Edits to a nanobody directed at an Xre-like antitoxin domain

The target is the antitoxin Xre-like helix-turn-helix domain-containing protein from Bacillota.

Target sequence: MYPNLLGQKAFKHLTNQDMAKIIGVSRSTYEQKIKSGRFTPKECTMFCVFFRKPFEYLFFTEKDIS

Starting nanobody (VHH): EVQLVESGGGLVQPGGSLRLSCAASGFTFEFYWMYWVRQAPGKGLEWVSEISPLADEIKYPDSVKGRFTISRDNAKNTLYLQMNSLRPEDTAVYYCAKSDYSGYYWHIGYRGQGTLVTVSS

Backbone model:
Amino acid sequence: MYPNLLGQKAFKHLTNQDMAKIIGVSRSTYEQKIKSGRFTPKECTMFCVFFRKPFEYLFFTEKDIS
Amino acid sequence: EVQLVESGGGLVQPGGSLRLSCAASGFTFEFYWMYWVRQAPGKGLEWVSEISPLADEIKYPDSVKGRFTISRDNAKNTLYLQMNSLRPEDTAVYYCAKSDYSGYYWHIGYRGQGTLVTVSS
């Protein structure tokens, strides 16, 4: 679970479908990926390009701190 | 291949207006931050405007703020720059540019051939 990525989604008022379009997948595939945390490097880069936020910010988790 | 084609430049009197267009192809235009930059004769590149993919974040330097308006039509893959109250110091080649991300940094990546704007009485 990536709280900062979801925060950007909410701040920009984007739907799950919108997020899926950014990375080129179906809405259901995005919903599976956000639960599992299994985005490809290309998908992560597209979110960084779109939101203009660093990778370490968007994909921050409690694991990265703990 | 990425292509950016600027148009709409020309000769205009001080105080006049021009609208520049930039046709984009070869990438998913709607997902990228876009820019207008310009180069006056014998000068370096100057950033003129930027616009977010959703057009909800727009920035201008003080030199053009209030006179220039950037916009985009994501359905037509087109970027625009409306230039009002033009001054002789706005004379330059204007370039449309696509953002890029090189691991750790966003930078102005690909840009077109430019369109010349001449503001002269």

All structures and effects on binding described here are computed predictions, not measurements.

(1) The D56G/Y101S mutant looks like a large step backward in predicted binding from the starting design, which remains the incumbent. In that design, binder D56 in CDR2 forms a salt bridge with target K12, and binder Y101 in CDR3 lies against target T45 and C48. Glycine removes the charge and serine removes the ring, and the mutant cannot be placed on the target with confidence. Either loss could be responsible.

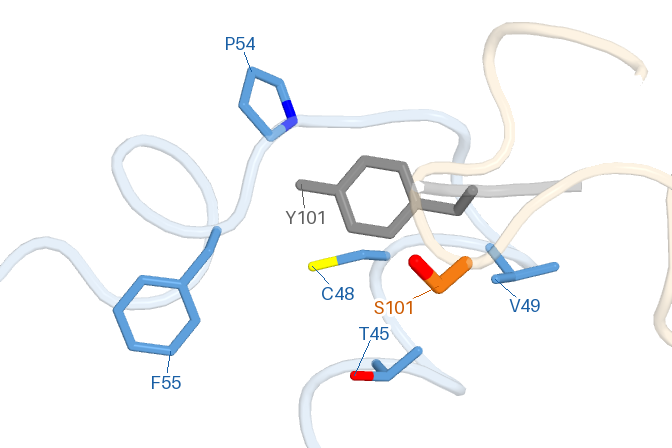
The Y101S edit, with the old side chain in gray, the new one in orange, and target residues including T45, C48 and F55 in blue. The close-ups each come from a single predicted structure, whose polar contacts are dashed; some don't hold up in repeat predictions, and the text doesn't count them.

(2) The E30R/Y101L mutant is classified as strongly affinity-reducing in the prediction and is discarded. Binder E30 in CDR1 only grazes target F50, and arginine reverses its charge. Leucine keeps binder position 101 hydrophobic but lacks the flat ring that tyrosine offers to target T45 and C48. No reliable complex emerges, so the altered packing cannot be weighed against the charge reversal.

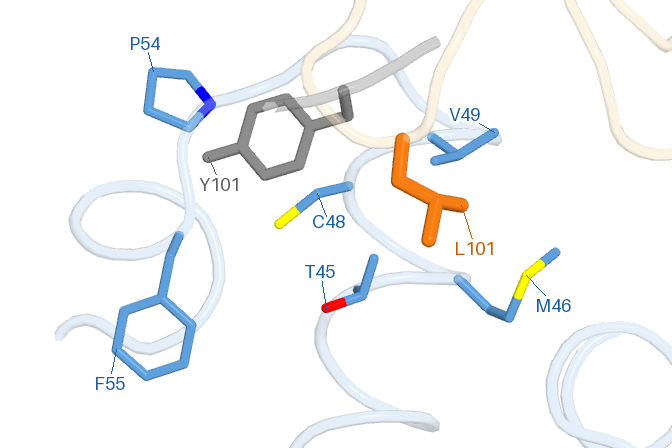
Y101L laid onto the incumbent's pose, near target T45, C48 and V49.

(3) The expected effect of E50A/W106Y on affinity is highly detrimental, and the incumbent stands. Binder E50 in CDR2 pairs with the positive charge of target R52, which alanine cannot do. Binder W106 in CDR3 hydrogen-bonds to the backbone of target C48 and covers target R52, K53 and P54, whereas tyrosine has a smaller ring with a differently placed donor. Both edits thus alter the surroundings of one arginine, which may be why the binding mode becomes uncertain.

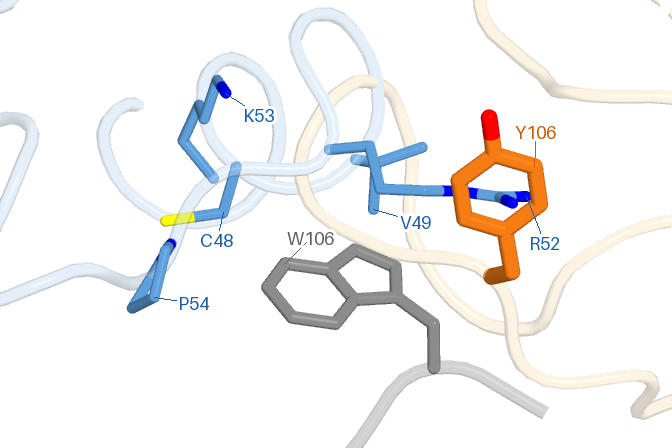
W106Y superposed on the incumbent's pose, beside target C48, R52, K53 and P54.

(4) When Y32L/W33G is introduced into the incumbent, predicted binding is greatly weakened, and neither edit is kept. In CDR1, binder Y32 rests on the helical target residues M46 and V49. Binder W33 hydrogen-bonds to the backbone of target F50 and leans on target R52. Glycine deletes the indole and may loosen the loop, while leucine reshapes the adjoining hydrophobic contact. The mutant has no dependable placement.

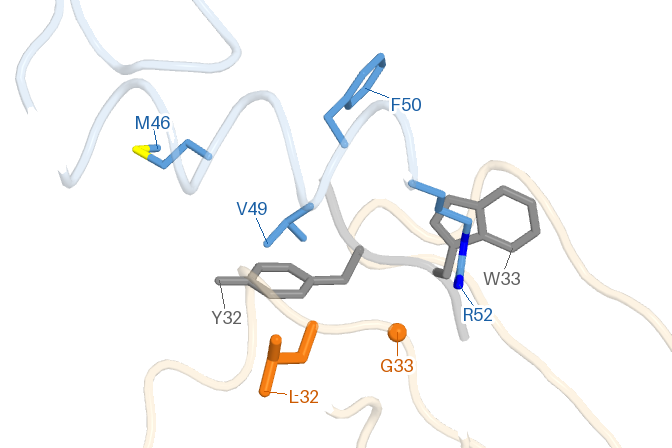
Y32L and W33G with target M46, V49, F50 and R52.

(5) The computed binding change for Y35F/E57D is a decrease, so the incumbent is retained. Binder Y35 hydrogen-bonds to target R52, and binder E57 in CDR2 forms a salt bridge with target K12. Phenylalanine lacks only the hydroxyl, and aspartate keeps the charge on a chain one carbon shorter. Even these conservative edits leave the docking uncertain, suggesting that the hydroxyl, the reach of the acid, or both matter.

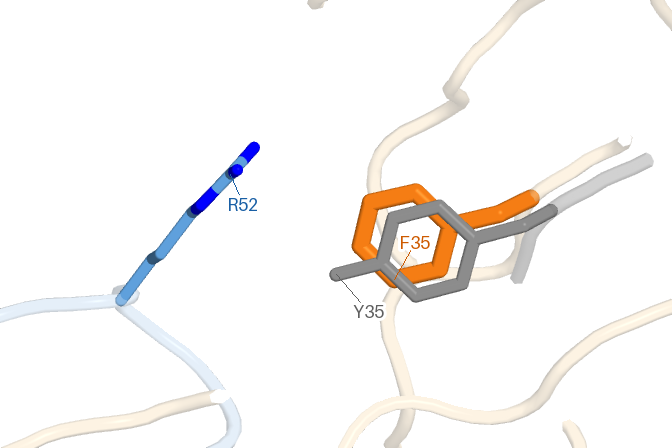
Y35F next to target R52.

(6) The Y35V/E57G mutant looks like a major setback for modelled binding and is dropped. Valine cannot reproduce the hydrogen bond from binder Y35 to target R52, and glycine has nothing to replace the salt bridge from binder E57 to target K12. No trustworthy pose is found. The penalty exceeds that of Y35F/E57D, which hints that the ring or the charge retained there still has some value.

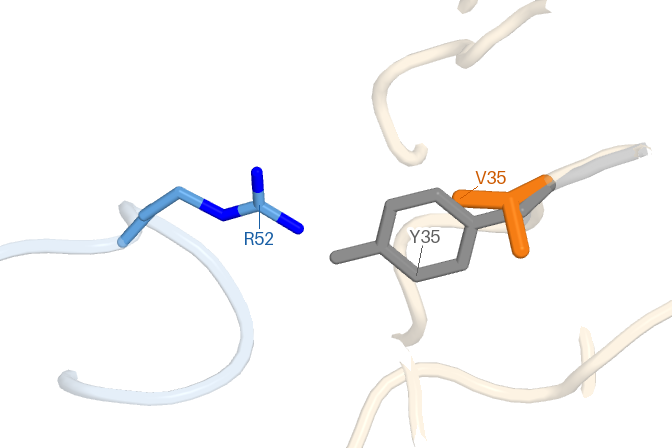
Y35V placed on the incumbent's pose, with target R52.

(7) The prediction classes W33L/Y101R as strongly affinity-reducing, leaving the incumbent in place. Leucine lacks the indole of binder W33, which engages target F50 and R52. Arginine puts a flexible cation where binder Y101 meets the uncharged target residues T45 and C48, on a face already rich in basic side chains. Lost packing and charge repulsion are both plausible, but the complex is too uncertain to tell them apart.

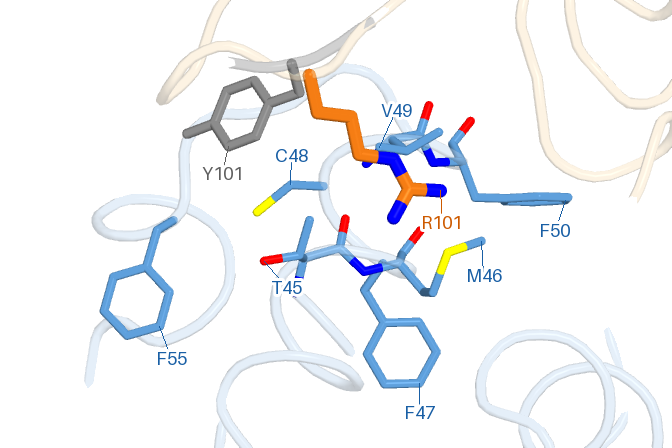
Y101R overlaid on the incumbent's pose, among target residues including T45, C48, V49 and F55.

(8) The predicted effect of P53F/W106D on affinity is severely detrimental, and the pair is rejected. Binder P53 in CDR2 sits against target F50, where phenylalanine would add bulk and remove a backbone restraint. Aspartate at binder position 106 might seem to suit target R52 and K53, but it gives up the broad surface of tryptophan. The mutant finds no convincing orientation, so any charge attraction appears insufficient to offset the combined changes.

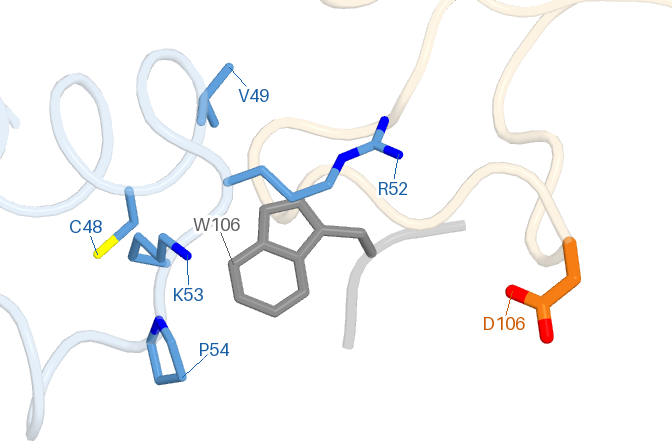
W106D mapped onto the incumbent's pose, near target C48, R52, K53 and P54.

(9) When A55S/S99L is introduced into the incumbent, predicted binding is greatly improved, and this mutant becomes the incumbent. Binder position 55 in CDR2 makes no persistent target contact as either alanine or serine. Binder S99 in CDR3 also makes none, but leucine reaches target R52 and packs against it. This added contact is the likelier source of the gain, although an indirect contribution from A55S cannot be excluded.

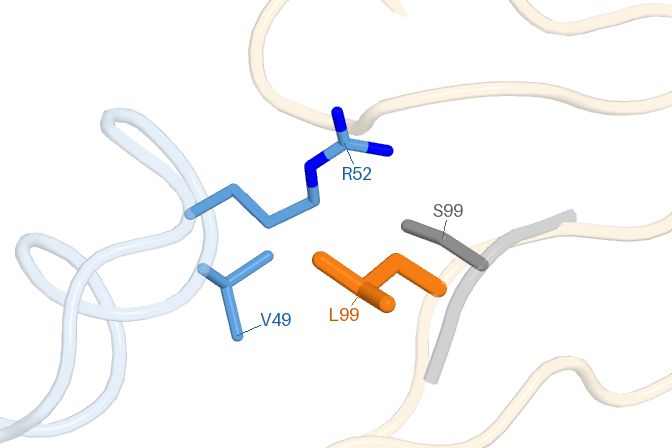
S99L with target V49 and R52.

(10) For Y35W/L99F, the computed change in binding is a large decrease, and the A55S/S99L incumbent stays. Binder Y35 and L99 both meet target R52, the first through a hydrogen bond and the second through packing. Both replacements are bulkier, and tryptophan also lacks the tyrosine hydroxyl. Crowding around the arginine is a reasonable inference, though there is no well-defined complex in which to check it.

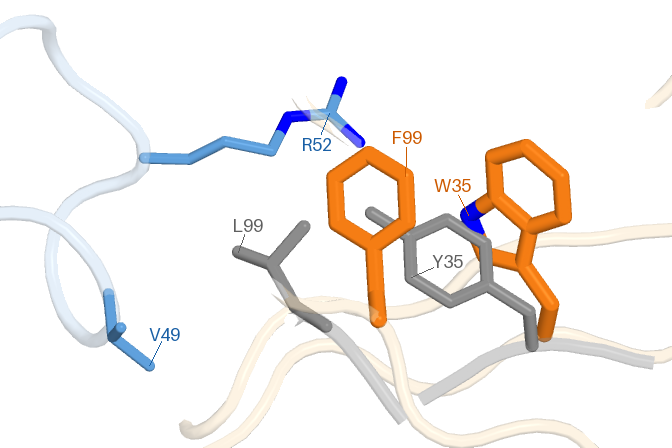
Y35W and L99F near target V49 and R52.

(11) The W106F/H107Y mutant looks like an improvement in predicted binding, and both edits are carried forward. In the A55S/S99L design, binder W106 contacts target R52, K53 and P54 without its original hydrogen bond to target C48. Phenylalanine lies against target C48, R52 and K53, and binder Y101 gains a hydrogen bond to the backbone of target F55. Binder position 107 has no lasting target contact before or after. CDR3 may settle more favorably, through either edit or both.

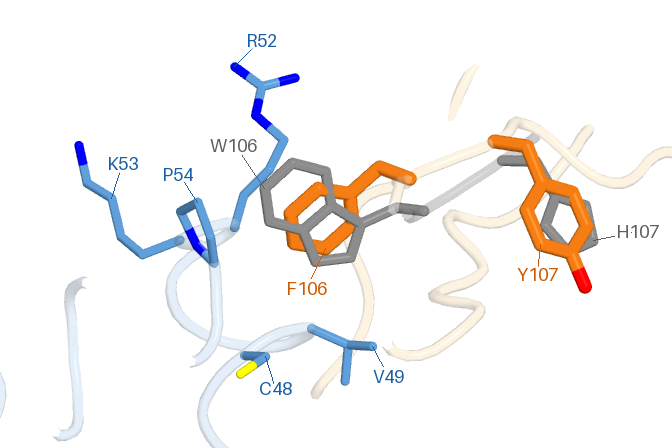
W106F and H107Y with target C48, R52, K53 and P54.

(12) The F106L/I108L mutant falls in the strongly affinity-reducing class by prediction and is not adopted. Leucine at binder position 106 still touches target R52 and K53 but loses target C48. Binder position 108 makes no steady contact in either form, and renewed packing of binder Y101 on target T45 does not compensate. A flat ring may fit position 106 better than a branched chain, although I108L could also disturb the loop.

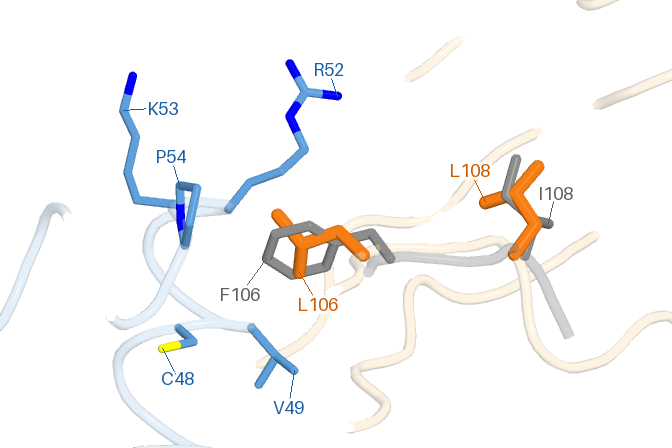
F106L and I108L with target C48, R52 and K53.

(13) The expected effect of F31L/P53M on affinity is very detrimental, so the incumbent is unchanged. Binder F31 in CDR1 occupies a largely hydrophobic patch formed by target K21, I22, M46 and F50, and binder P53 meets the same F50. Both replacements are nonpolar, yet the mutant cannot be docked reliably. Hydrophobicity alone therefore seems insufficient, and the ring's shape or the proline's rigidity may be needed.

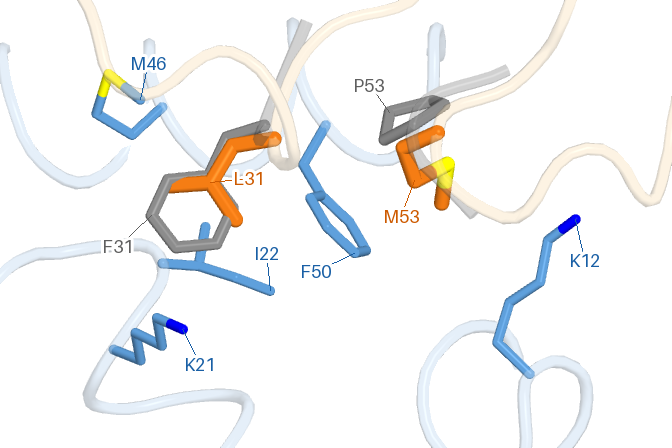
F31L and P53M with target K12, K21, I22, M46 and F50.

(14) When L99Q/Y101M is introduced into the incumbent, modelled binding is much weakened, and the edits are set aside. Binder L99, which now packs against target V49 and R52, gives way to a glutamine that hydrogen-bonds to that arginine and to the V49 backbone. Methionine at binder position 101 touches target C48 and V49 but loses the hydrogen bond to target F55. Binder D56 also gains packing against target K12. The new polar bonds may not repay the cost of burying an amide, or the loss of the tyrosine may dominate.

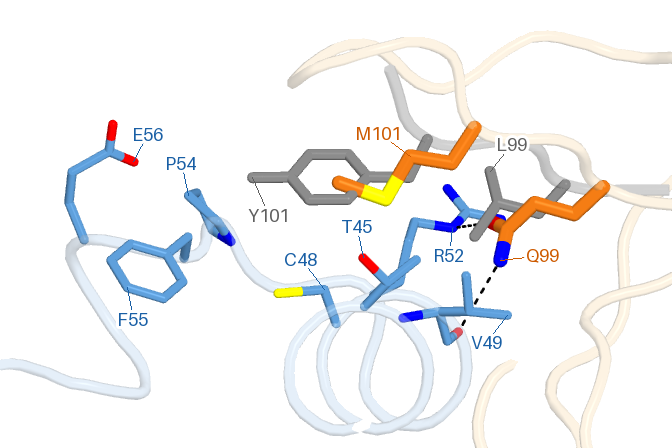
L99Q and Y101M among target residues including C48, V49, R52 and F55.

(15) The predicted binding change for W33A/E50Q is a steep decrease, and the incumbent holds. Alanine removes the binder W33 ring that contacts target R52 and the backbone of target F50. Glutamine preserves the size of binder E50 but not the charge needed for its salt bridge to target R52. The pose becomes unreliable, as in the earlier mutants at either position, although neither edit is tested alone.

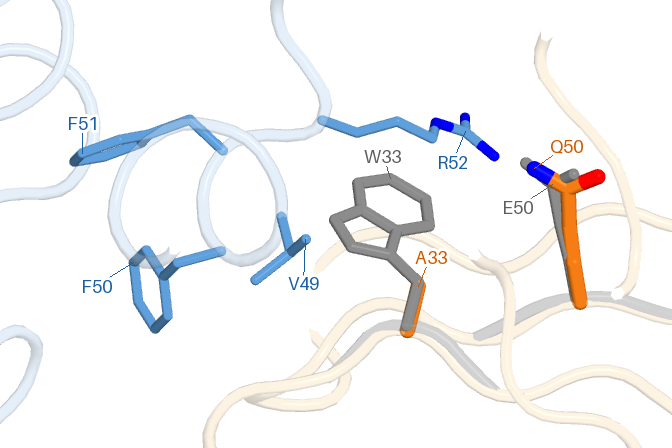
W33A and E50Q laid onto the incumbent's pose, beside target V49, F50, F51 and R52.

(16) The L99D/D100E mutant looks like a wash for predicted affinity, and the incumbent is kept. Aspartate at binder position 99 maintains packing with target R52 but loses target V49. Binder position 100 has no stable target contact with either acid, while binder E30 gains a salt bridge to target K21. Favorable electrostatics may balance the lost packing, and position 99 apparently need not be hydrophobic.

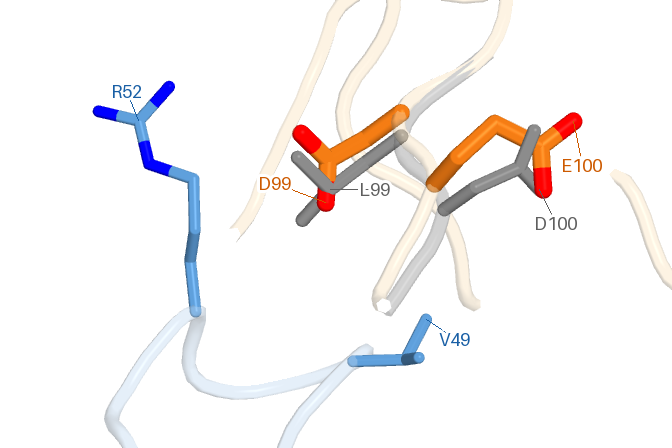
L99D and D100E with target V49 and R52.

The best design overall is mutant 11, which carries A55S/S99L/W106F/H107Y relative to the start. It is predicted to bind far better than the starting nanobody, and its interface is modelled with confidence.

Final sequence: EVQLVESGGGLVQPGGSLRLSCAASGFTFEFYWMYWVRQAPGKGLEWVSEISPLSDEIKYPDSVKGRFTISRDNAKNTLYLQMNSLRPEDTAVYYCAKLDYSGYYFYIGYRGQGTLVTVSS

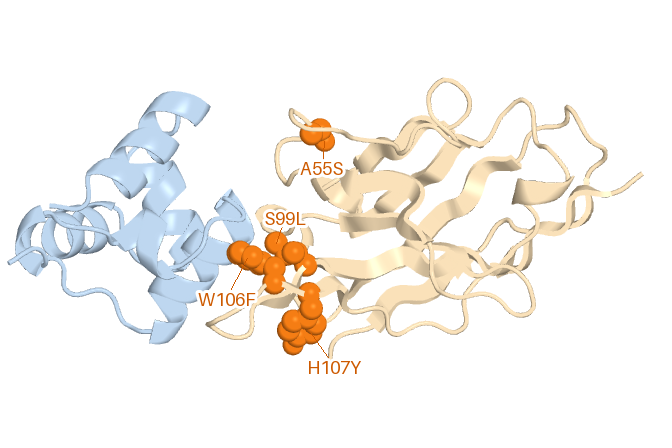
The whole final complex, with the target in pale blue, the binder in pale orange, and the side chains changed by A55S/S99L/W106F/H107Y as orange spheres.

The predictions favor a binder that surrounds target R52, although every mutant carries two edits, so preferences at single positions are inferred. The favored arrangement has an acid at binder position 50, a tyrosine hydroxyl at 35, and a tryptophan at 33 that also bonds to the backbone of target F50. Binder position 99 does best with a side chain that packs against the arginine: leucine serves, as does aspartate alongside D100E. Binder position 106 appears to prefer an aromatic ring, with phenylalanine, accompanied by H107Y, ahead of tryptophan.

Around this center, the predictions favor binder F31 and Y32 on the hydrophobic surface that includes target I22, M46, V49 and F50, with binder P53 and L54 also against F50. Binder D56 and E57 supply acids for target K12, and binder Y101 spans target C48 and the backbone of target F55. They disfavor replacing the interface aromatics with small, aliphatic or charged side chains, removing the salt-bridging acids, and enlarging binder positions 35 and 99 together.